The surface we are looking at combined a strand, the face of a helix and several loops, with glutamates scattered among its hydrophobic side chains. It belonged to a SPOR domain-containing protein from Streptomyces, and the binder covering it was an antibody Fv.

Here is the target, possibly a single domain of the full protein: MSTLTAQMSSDGGPWRLYVVLYGESEWPTARFASGPVPTGADRREALAALGYEVVPGAEWAWIEDSQKPDDDSTPVVLIAAVDVREQEEVTA

And here is the starting Fv: VH: QVQLVQSGAEVKKPGASVKVSCKASGYDFSKHILNWVRQAPGQGLEWMGEILPSIGNAYYDEKFQGRVTMTRDTSISTAYMELSRLRSDDTAVYYCARVVYRKGEREIYWGQGTTVTVSS VL: DIQMTQSPSFLSASVGDRVTITCRASQSVYTALAWYQQKPEKAPKRLIYKASTLESGVPSRFSGSGSGTEFTLTISSLQPEDFATYYCQQSLSDSPTFGQGTKLEIK

Here is the predicted structure of the unmutated complex.
């Protein structure tokens, strides 16, 4: 079972949670309205909706960047990342 | 099997509101993102927003921000889209659509559509 | 928003013809492009995703190509059931957008 990375980020407005699929141009994404940082429970529910779960024991790691990576006068962007894996399919 | 059954056609006057329902069956409603999309007569499809029923989180396209509200009642597996301050150019067929990921494939399940006619 | 423009808006063709529909994005969407088929009074059906990947169960006469800003849907030998309206959709941005559609009619 492959381990993948999920990230959650905001560019000054709503939060987006997505699973990084290297080599793909289209990543599973859940979107949150602007507001408080989504809770750990909300993130798990969103990941589940995308077909993923946090790897047991993995913890969210936070990274800070600038909105324009080459311009530290631009607003701070916060990015959270965690190891995830595909959920087992529930037989219908 | 997965089904999304929407409420019936609506005729509204400008300035009114409409609330379209989308009842899900055949899957765990609370665990899958639901999209709302509309199509005006003779026009293309227009994405309106999405809701994650388990937490009630909704995200709206900028064009509809302030006029649309997406909600759900998980106890009856039903999602709702309410559009207020209706105008004649809101006349369209409104669809709910579910995106699900299974074994690396993305599948999309559509409701049958709900015709909303706004006329003065 | 990323604008998607299709051409032609209308196409008249006969059974057996090869038809081509073009979709242009206002900025690069890489390969985040899908093609949908919609028949009257029915919900849209996705045919192709990731620009060129056929959905399971879609006949091989349908093919997609392109990347970046220009994409093509081709039907190699038109069948009676293919008369429908076709839409491209980009899914790169937070607000996915659709082309205005191409209505494929029987000649």
């Amino acid at each position: 079972m492959s381990t993948l990375t999920a990230q959650m980020s905001s560019d000054g407005g709503p939060w987006r949670l997505y699973v990084v699929l290297y080599g793909e141009s289209e990543w599973p994404t859940a979107r949150f309205a602007s507001g408080p940082v989504p809770t750990g429970a909300d993130r798990r529910e969103a990941l589940a909706a995308l077909g993923y779960e946090v790897v047991p024991g993995a913890e969210w790691a936070w990274i800070e960047d600038s909105q324009k990576p080459d311009d530290d006068s631009t607003p701070v962007v916060l990015i959270a990342a965690v190891d995830v894996r595909e959920q087992e399919e529930v037989t219908a | 099997q997965v089904q999304l059954v929407q409420s019936g056609a609506e005729v509204k006057k400008p300035g009114a509101s409409v609330k379209v329902s989308c009842k899900a069956s055949g899957y765990d409603f609370s665990k899958h993102i639901l999209n709302w999309v509309r199509q005006a007569p003779g026009q293309g499809l227009e994405w309106m927003g999405e809701i994650l029923p388990s937490i009630g989180n909704a995200y709206y396209d900028e064009k509809f921000q302030g006029r649309v509200t997406m909600t759900r009642d998980t106890s009856i597996s039903t999602a709702y889209m309410e559009l207020s301050r209706l105008r004649s150019d809101d006349t369209a067929v409104y669809y709910c659509a579910r995106v699900v990921y299974r074994k690396g494939e993305r599948e999309i399940y559509w409701g049958q559509g709900t015709t909303v006619t706004v006329s003065s | 928003d990323i604008q998607m423009t299709q051409s032609p808006s209308f196409l008249s063709a006969s059974v057996g013809d090869r038809v081509t529909i073009t979709c242009r994005a206002s900025q690069s969407v890489y390969t985040a492009l899908a093609w949908y088929q919609q028949k009257p009074e029915k919900a849209p059906k996705r045919l192709i995703y990731k620009a060129s990947t056929l959905e399971s169960g879609v006949p091989s006469r349908f093919s997609g190509s392109g990347s970046g800003t220009e994409f093509t849907l081709t039907i190699s030998s038109l069948q009676p059931e293919d008369f429908a309206t076709y839409y491209c959709q980009q899914s790169l941005s937070d607000s996915p957008t659709f082309g205005q559609g191409t209505k494929l009619e029987i000649k």

Every structure and outcome I describe was computed, and no experiment backs these predictions of interface quality. Numbering runs sequentially along each chain, with antibody residues marked VH or VL and target residues left without a prefix. Each mutant was built from the current lead and compared with it.

## VL Y30G

Let's begin in CDR-L1, where VL Y30G was predicted to strengthen binding. The tyrosine had only grazed target S25, and glycine did the same, while a backbone hydrogen bond from VL A32 to S25 disappeared. Those contacts did not explain the gain, though glycine may have let the loop settle more comfortably. This mutant became the current lead.

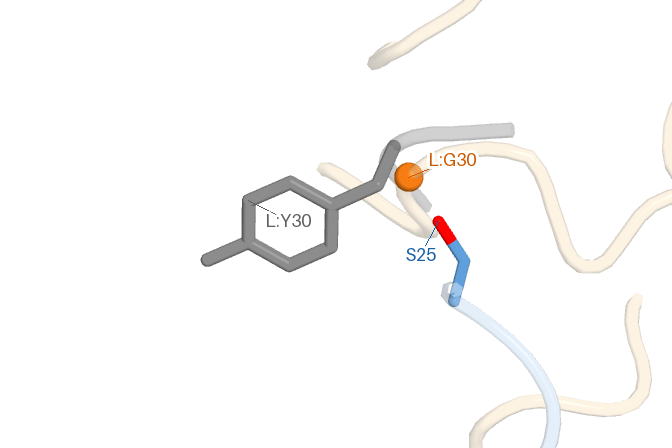
VL Y30G beside target S25, with the old side chain in gray, the new residue in orange and the target in blue. Dashes in these pictures mark polar contacts in a single prediction; the text goes by what most predictions agree on, which may be fewer bonds.

## VH I55D

VH I55D, in CDR-H2, was predicted to weaken binding severely. Isoleucine had rested against target F32, D42 and E45, and with aspartate the complex could not be modelled with confidence. A likely reading is that the mutation removed nonpolar packing and put a negative charge beside two acidic residues. The isoleucine stayed.

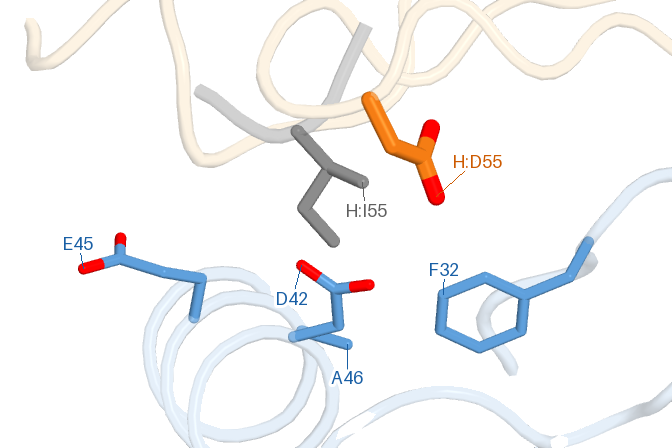
VH I55D laid onto the earlier design's pose, with target F32, D42, E45 and A46.

## VH Y59Q

For VH Y59Q, further along the same loop, the predicted effect was strongly negative. The tyrosine had lain against target P14 and R31, whereas the glutamine mutant had no reliable placement. An aromatic ring offers a broad face to proline and arginine, which a flexible amide probably could not replace. The current lead was kept.

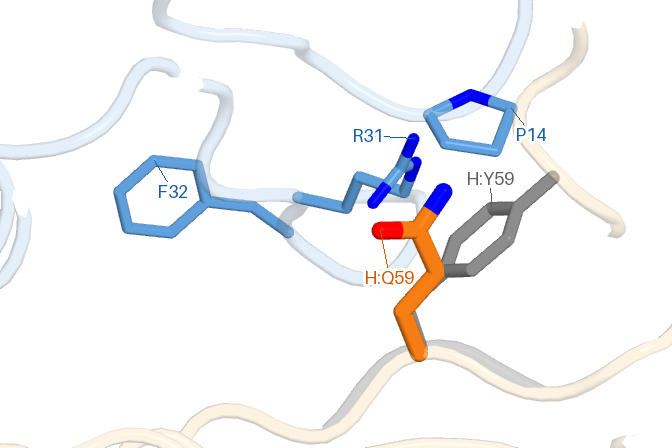
VH Y59Q superimposed on the earlier design's pose, with target P14, R31 and F32.

## VL S93Y

Over in CDR-L3, VL S93Y left predicted binding about the same. Serine and tyrosine both merely brushed target R31, so the larger side chain found little to do. VH L52 picked up packing against target E45, with no evident benefit, and the mutation was not carried forward.

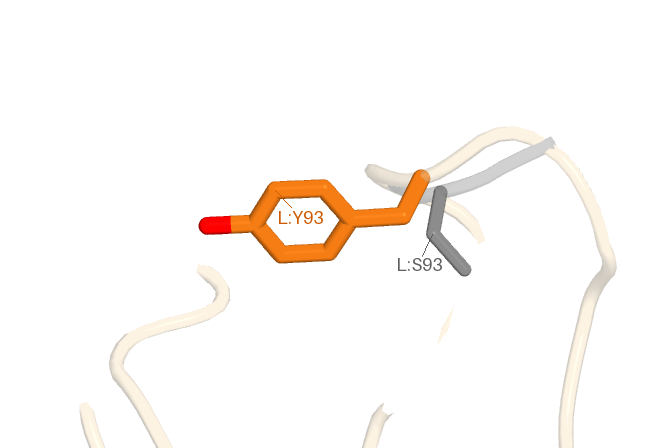
VL S93Y, with no target residue close enough to be drawn.

## VH E107S

The CDR-H3 mutation VH E107S was predicted to improve binding. Neither residue held a steady contact with the target, so direct contacts offered no explanation. Removing a negative charge might have suited this glutamate-rich surface, but that is an inference. The mutation joined VL Y30G in the current lead.

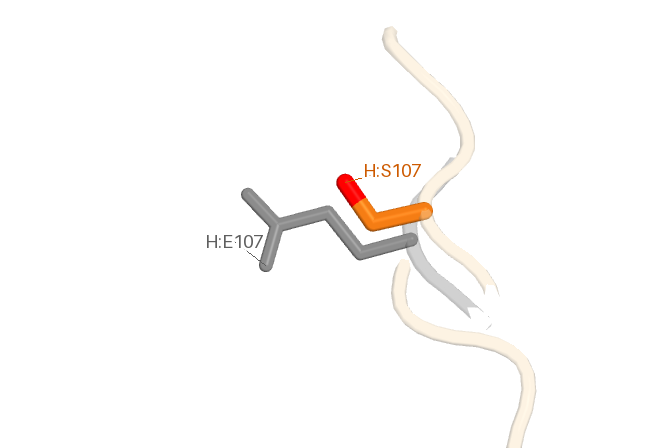
VH E107S, with no target residue near enough to appear.

## VL K50H

VL K50H, in CDR-L2, was expected to hurt binding. In the current lead, the lysine only just reached target E24. Histidine formed a hydrogen bond to E24 and packed against E26, but VL D94 lost its salt bridge to target R31. That loss may have outweighed the local gains, which is why we need to look beyond the mutated residue. Lysine was retained.

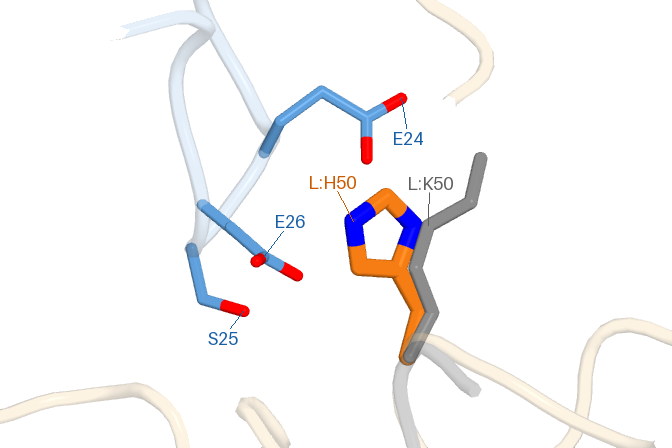
VL K50H with target E24, S25 and E26.

## VH E50Y

Back in CDR-H2, VH E50Y was predicted to impair binding greatly. The glutamate had engaged target R31 through a salt bridge, packing and a hydrogen bond to its backbone. With tyrosine, no trustworthy arrangement of the complex emerged. Presumably a bulky, neutral ring could not stand in for an acid so well matched to arginine, and the mutant was set aside.

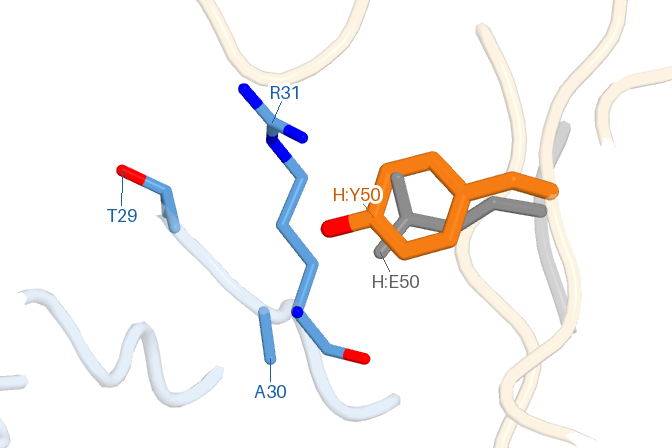
VH E50Y laid onto the earlier design's pose, with target T29, A30 and R31.

## VH K31S

The predicted effect of VH K31S, in CDR-H1, was negative. Lysine had made glancing contact with target A49, and serine skimmed both A48 and A49, while VL K50 gained a salt bridge to target E24. Nothing there accounted for the decline, although the lost positive charge may have been useful at longer range. The current lead stood.

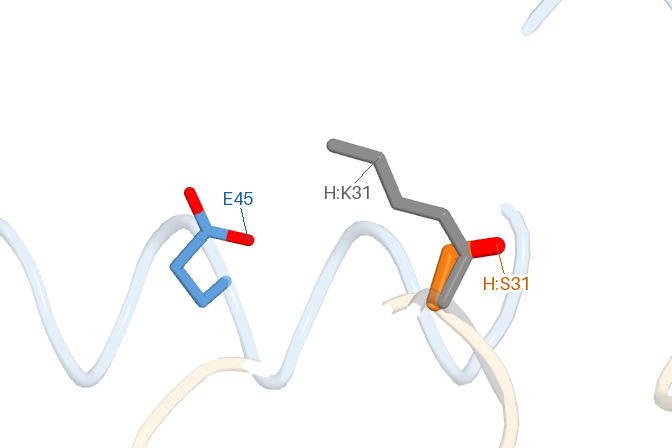
VH K31S with target E45.

## VL A32H

VL A32H, in CDR-L1, was expected to hurt binding badly. Alanine had packed against target S25, and histidine kept that contact while adding a hydrogen bond to the S25 backbone. VL K50 gained a salt bridge to target E24 and packing against E26, and VL P96 came to rest against target R31.

But notice what went missing: the hydrogen bond from VL S91 to target E26, and the salt bridge from VL D94 to target R31. The larger ring may have shifted the light chain away from interactions that mattered more. Alanine remained.

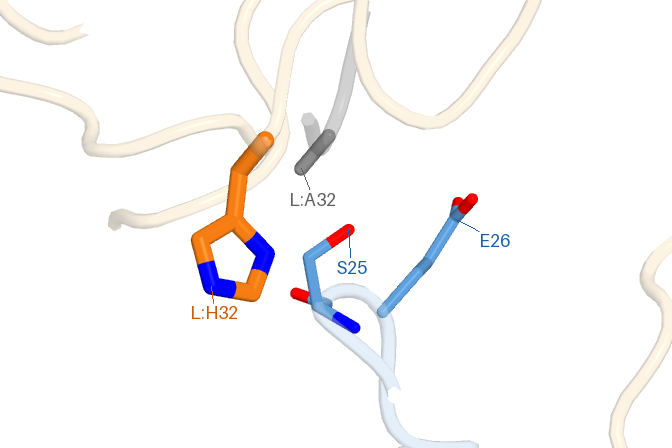
VL A32H with target S25 and E26.

## VL S93Q

With VL S93Q, the predicted effect was neutral. Glutamine stayed at the fringe of target R31, just as serine had. Together with the tyrosine mutant, this suggested a tolerant CDR-L3 position that contributed little, and the current lead kept its serine.

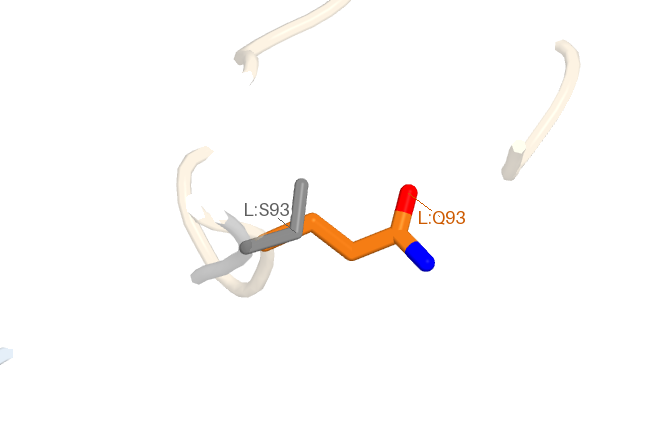
VL S93Q, with no target residue within drawing distance.

## VL L92R

Next door, VL L92R made no appreciable difference to predicted binding. Leucine and arginine each had only marginal contact with target S25, and the new charge found no salt bridge. Simply adding positive charge, it seemed, was not enough on this surface. The mutation was not adopted.

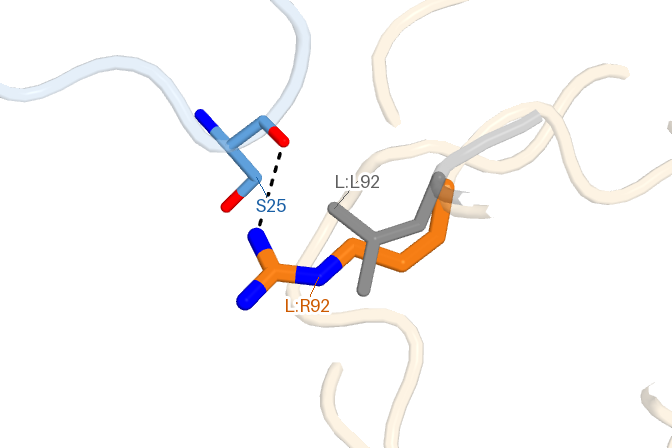
VL L92R with target S25.

## VH K31I

Returning to CDR-H1, VH K31I was predicted to weaken binding sharply. The lysine had scarcely met target A49, yet with isoleucine the whole pose became uncertain. So slight a contact could not explain so large a drop. Both replacements here removed a positive charge, and the branched, hydrophobic one may also have suited the loop less well. Lysine stayed in place.

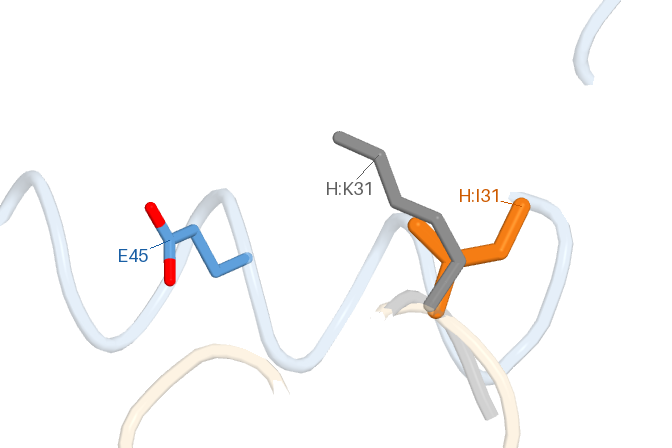
VH K31I with target E45.

## VH I55R

VH I55R, in CDR-H2, had a large negative predicted effect. Where isoleucine had fitted against target F32, D42 and E45, arginine gave no dependable model of the complex. You might have expected those acids to welcome it, but both charges fared poorly here, suggesting that the site called for a compact hydrophobic side chain. The current lead was unchanged.

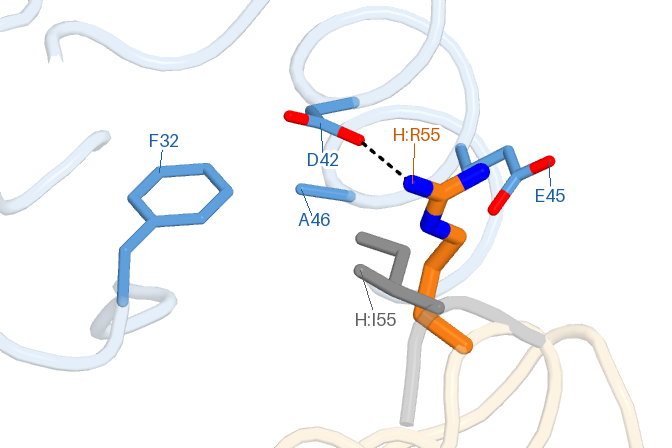
VH I55R superimposed on the earlier design's pose, with target F32, D42, E45 and A46.

## VH N57S

Two residues along, VH N57S was expected to help binding. Like asparagine, serine packed against target F32 and hydrogen-bonded to the backbone of A33. Its neighbour VH A58 gained a backbone-to-backbone hydrogen bond with A33, while VH L52 lost its packing against target A49. The shorter side chain plausibly let the two backbones draw closer. This mutation was added to the current lead.

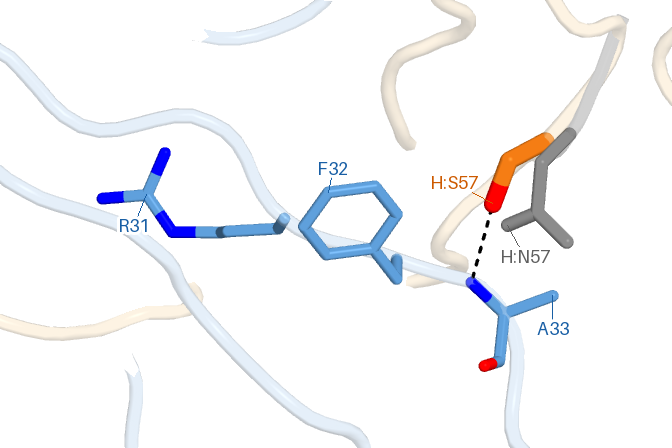
VH N57S with target R31, F32 and A33.

## VH R106K

In CDR-H3, VH R106K was predicted to strengthen binding. The arginine had formed a salt bridge with target E26 in the starting design, but hardly reached it in the current lead. Lysine made that bridge, and VH K103 gained packing against target E86. Since the charge was unchanged, the benefit probably came from how the side chain fitted. The mutation was kept.

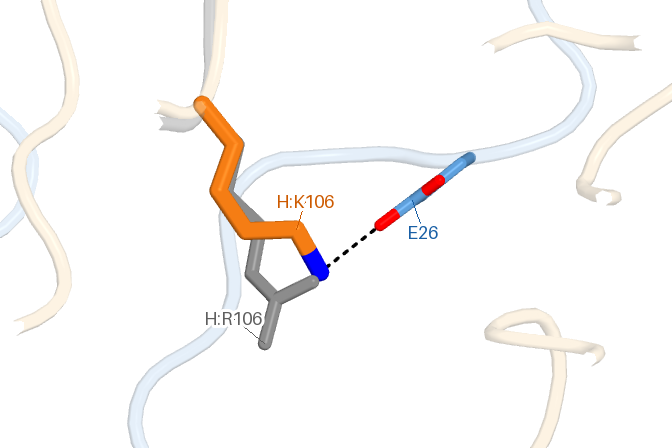
VH R106K with target E26.

## The design and its target

The best design overall carried VL Y30G together with VH N57S/R106K/E107S. It was predicted to bind far better than the start, and its interface was modelled with confidence.

Here is its sequence: VH: QVQLVQSGAEVKKPGASVKVSCKASGYDFSKHILNWVRQAPGQGLEWMGEILPSIGSAYYDEKFQGRVTMTRDTSISTAYMELSRLRSDDTAVYYCARVVYRKGEKSIYWGQGTTVTVSS VL: DIQMTQSPSFLSASVGDRVTITCRASQSVGTALAWYQQKPEKAPKRLIYKASTLESGVPSRFSGSGSGTEFTLTISSLQPEDFATYYCQQSLSDSPTFGQGTKLEIK

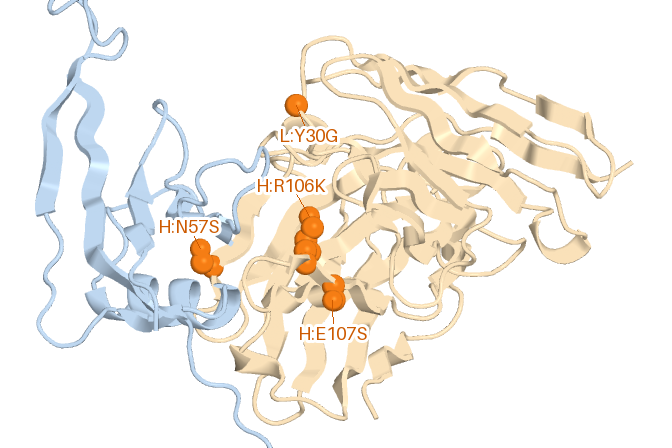
The whole final complex, with the target in pale blue, the binder in pale orange and the side chains that differ from the start as orange spheres.

So what did this target want from a binder? The predictions favored a CDR-H2 with an acid at VH 50 for target R31, a compact hydrophobic residue at VH 55 against F32 and the helix, and an aromatic ring at VH 59 against P14 and R31. They also favored a small polar residue at VH 57 beside the target's A33 backbone, and lysine at VH 106 for E26. At the margins, they preferred glycine at VL 30, serine at VH 107 and lysine at VH 31.

Other contacts supported the modelled interface without being tested by mutation. VH I33, VH L52 and VH Y101 covered hydrophobic target residues, while VH S54, VL T31 and VL S91 supplied hydrogen bonds. VH R102 paired with target E89, and VL D94 with R16 and R31.

The predictions argued against either charge at VH 55, tyrosine at VH 50, and giving up the ring at VH 59 or the lysine at VH 31. They also disfavored histidine at VL 32 or VL 50, where new local contacts came with the loss of the salt bridge between VL D94 and target R31.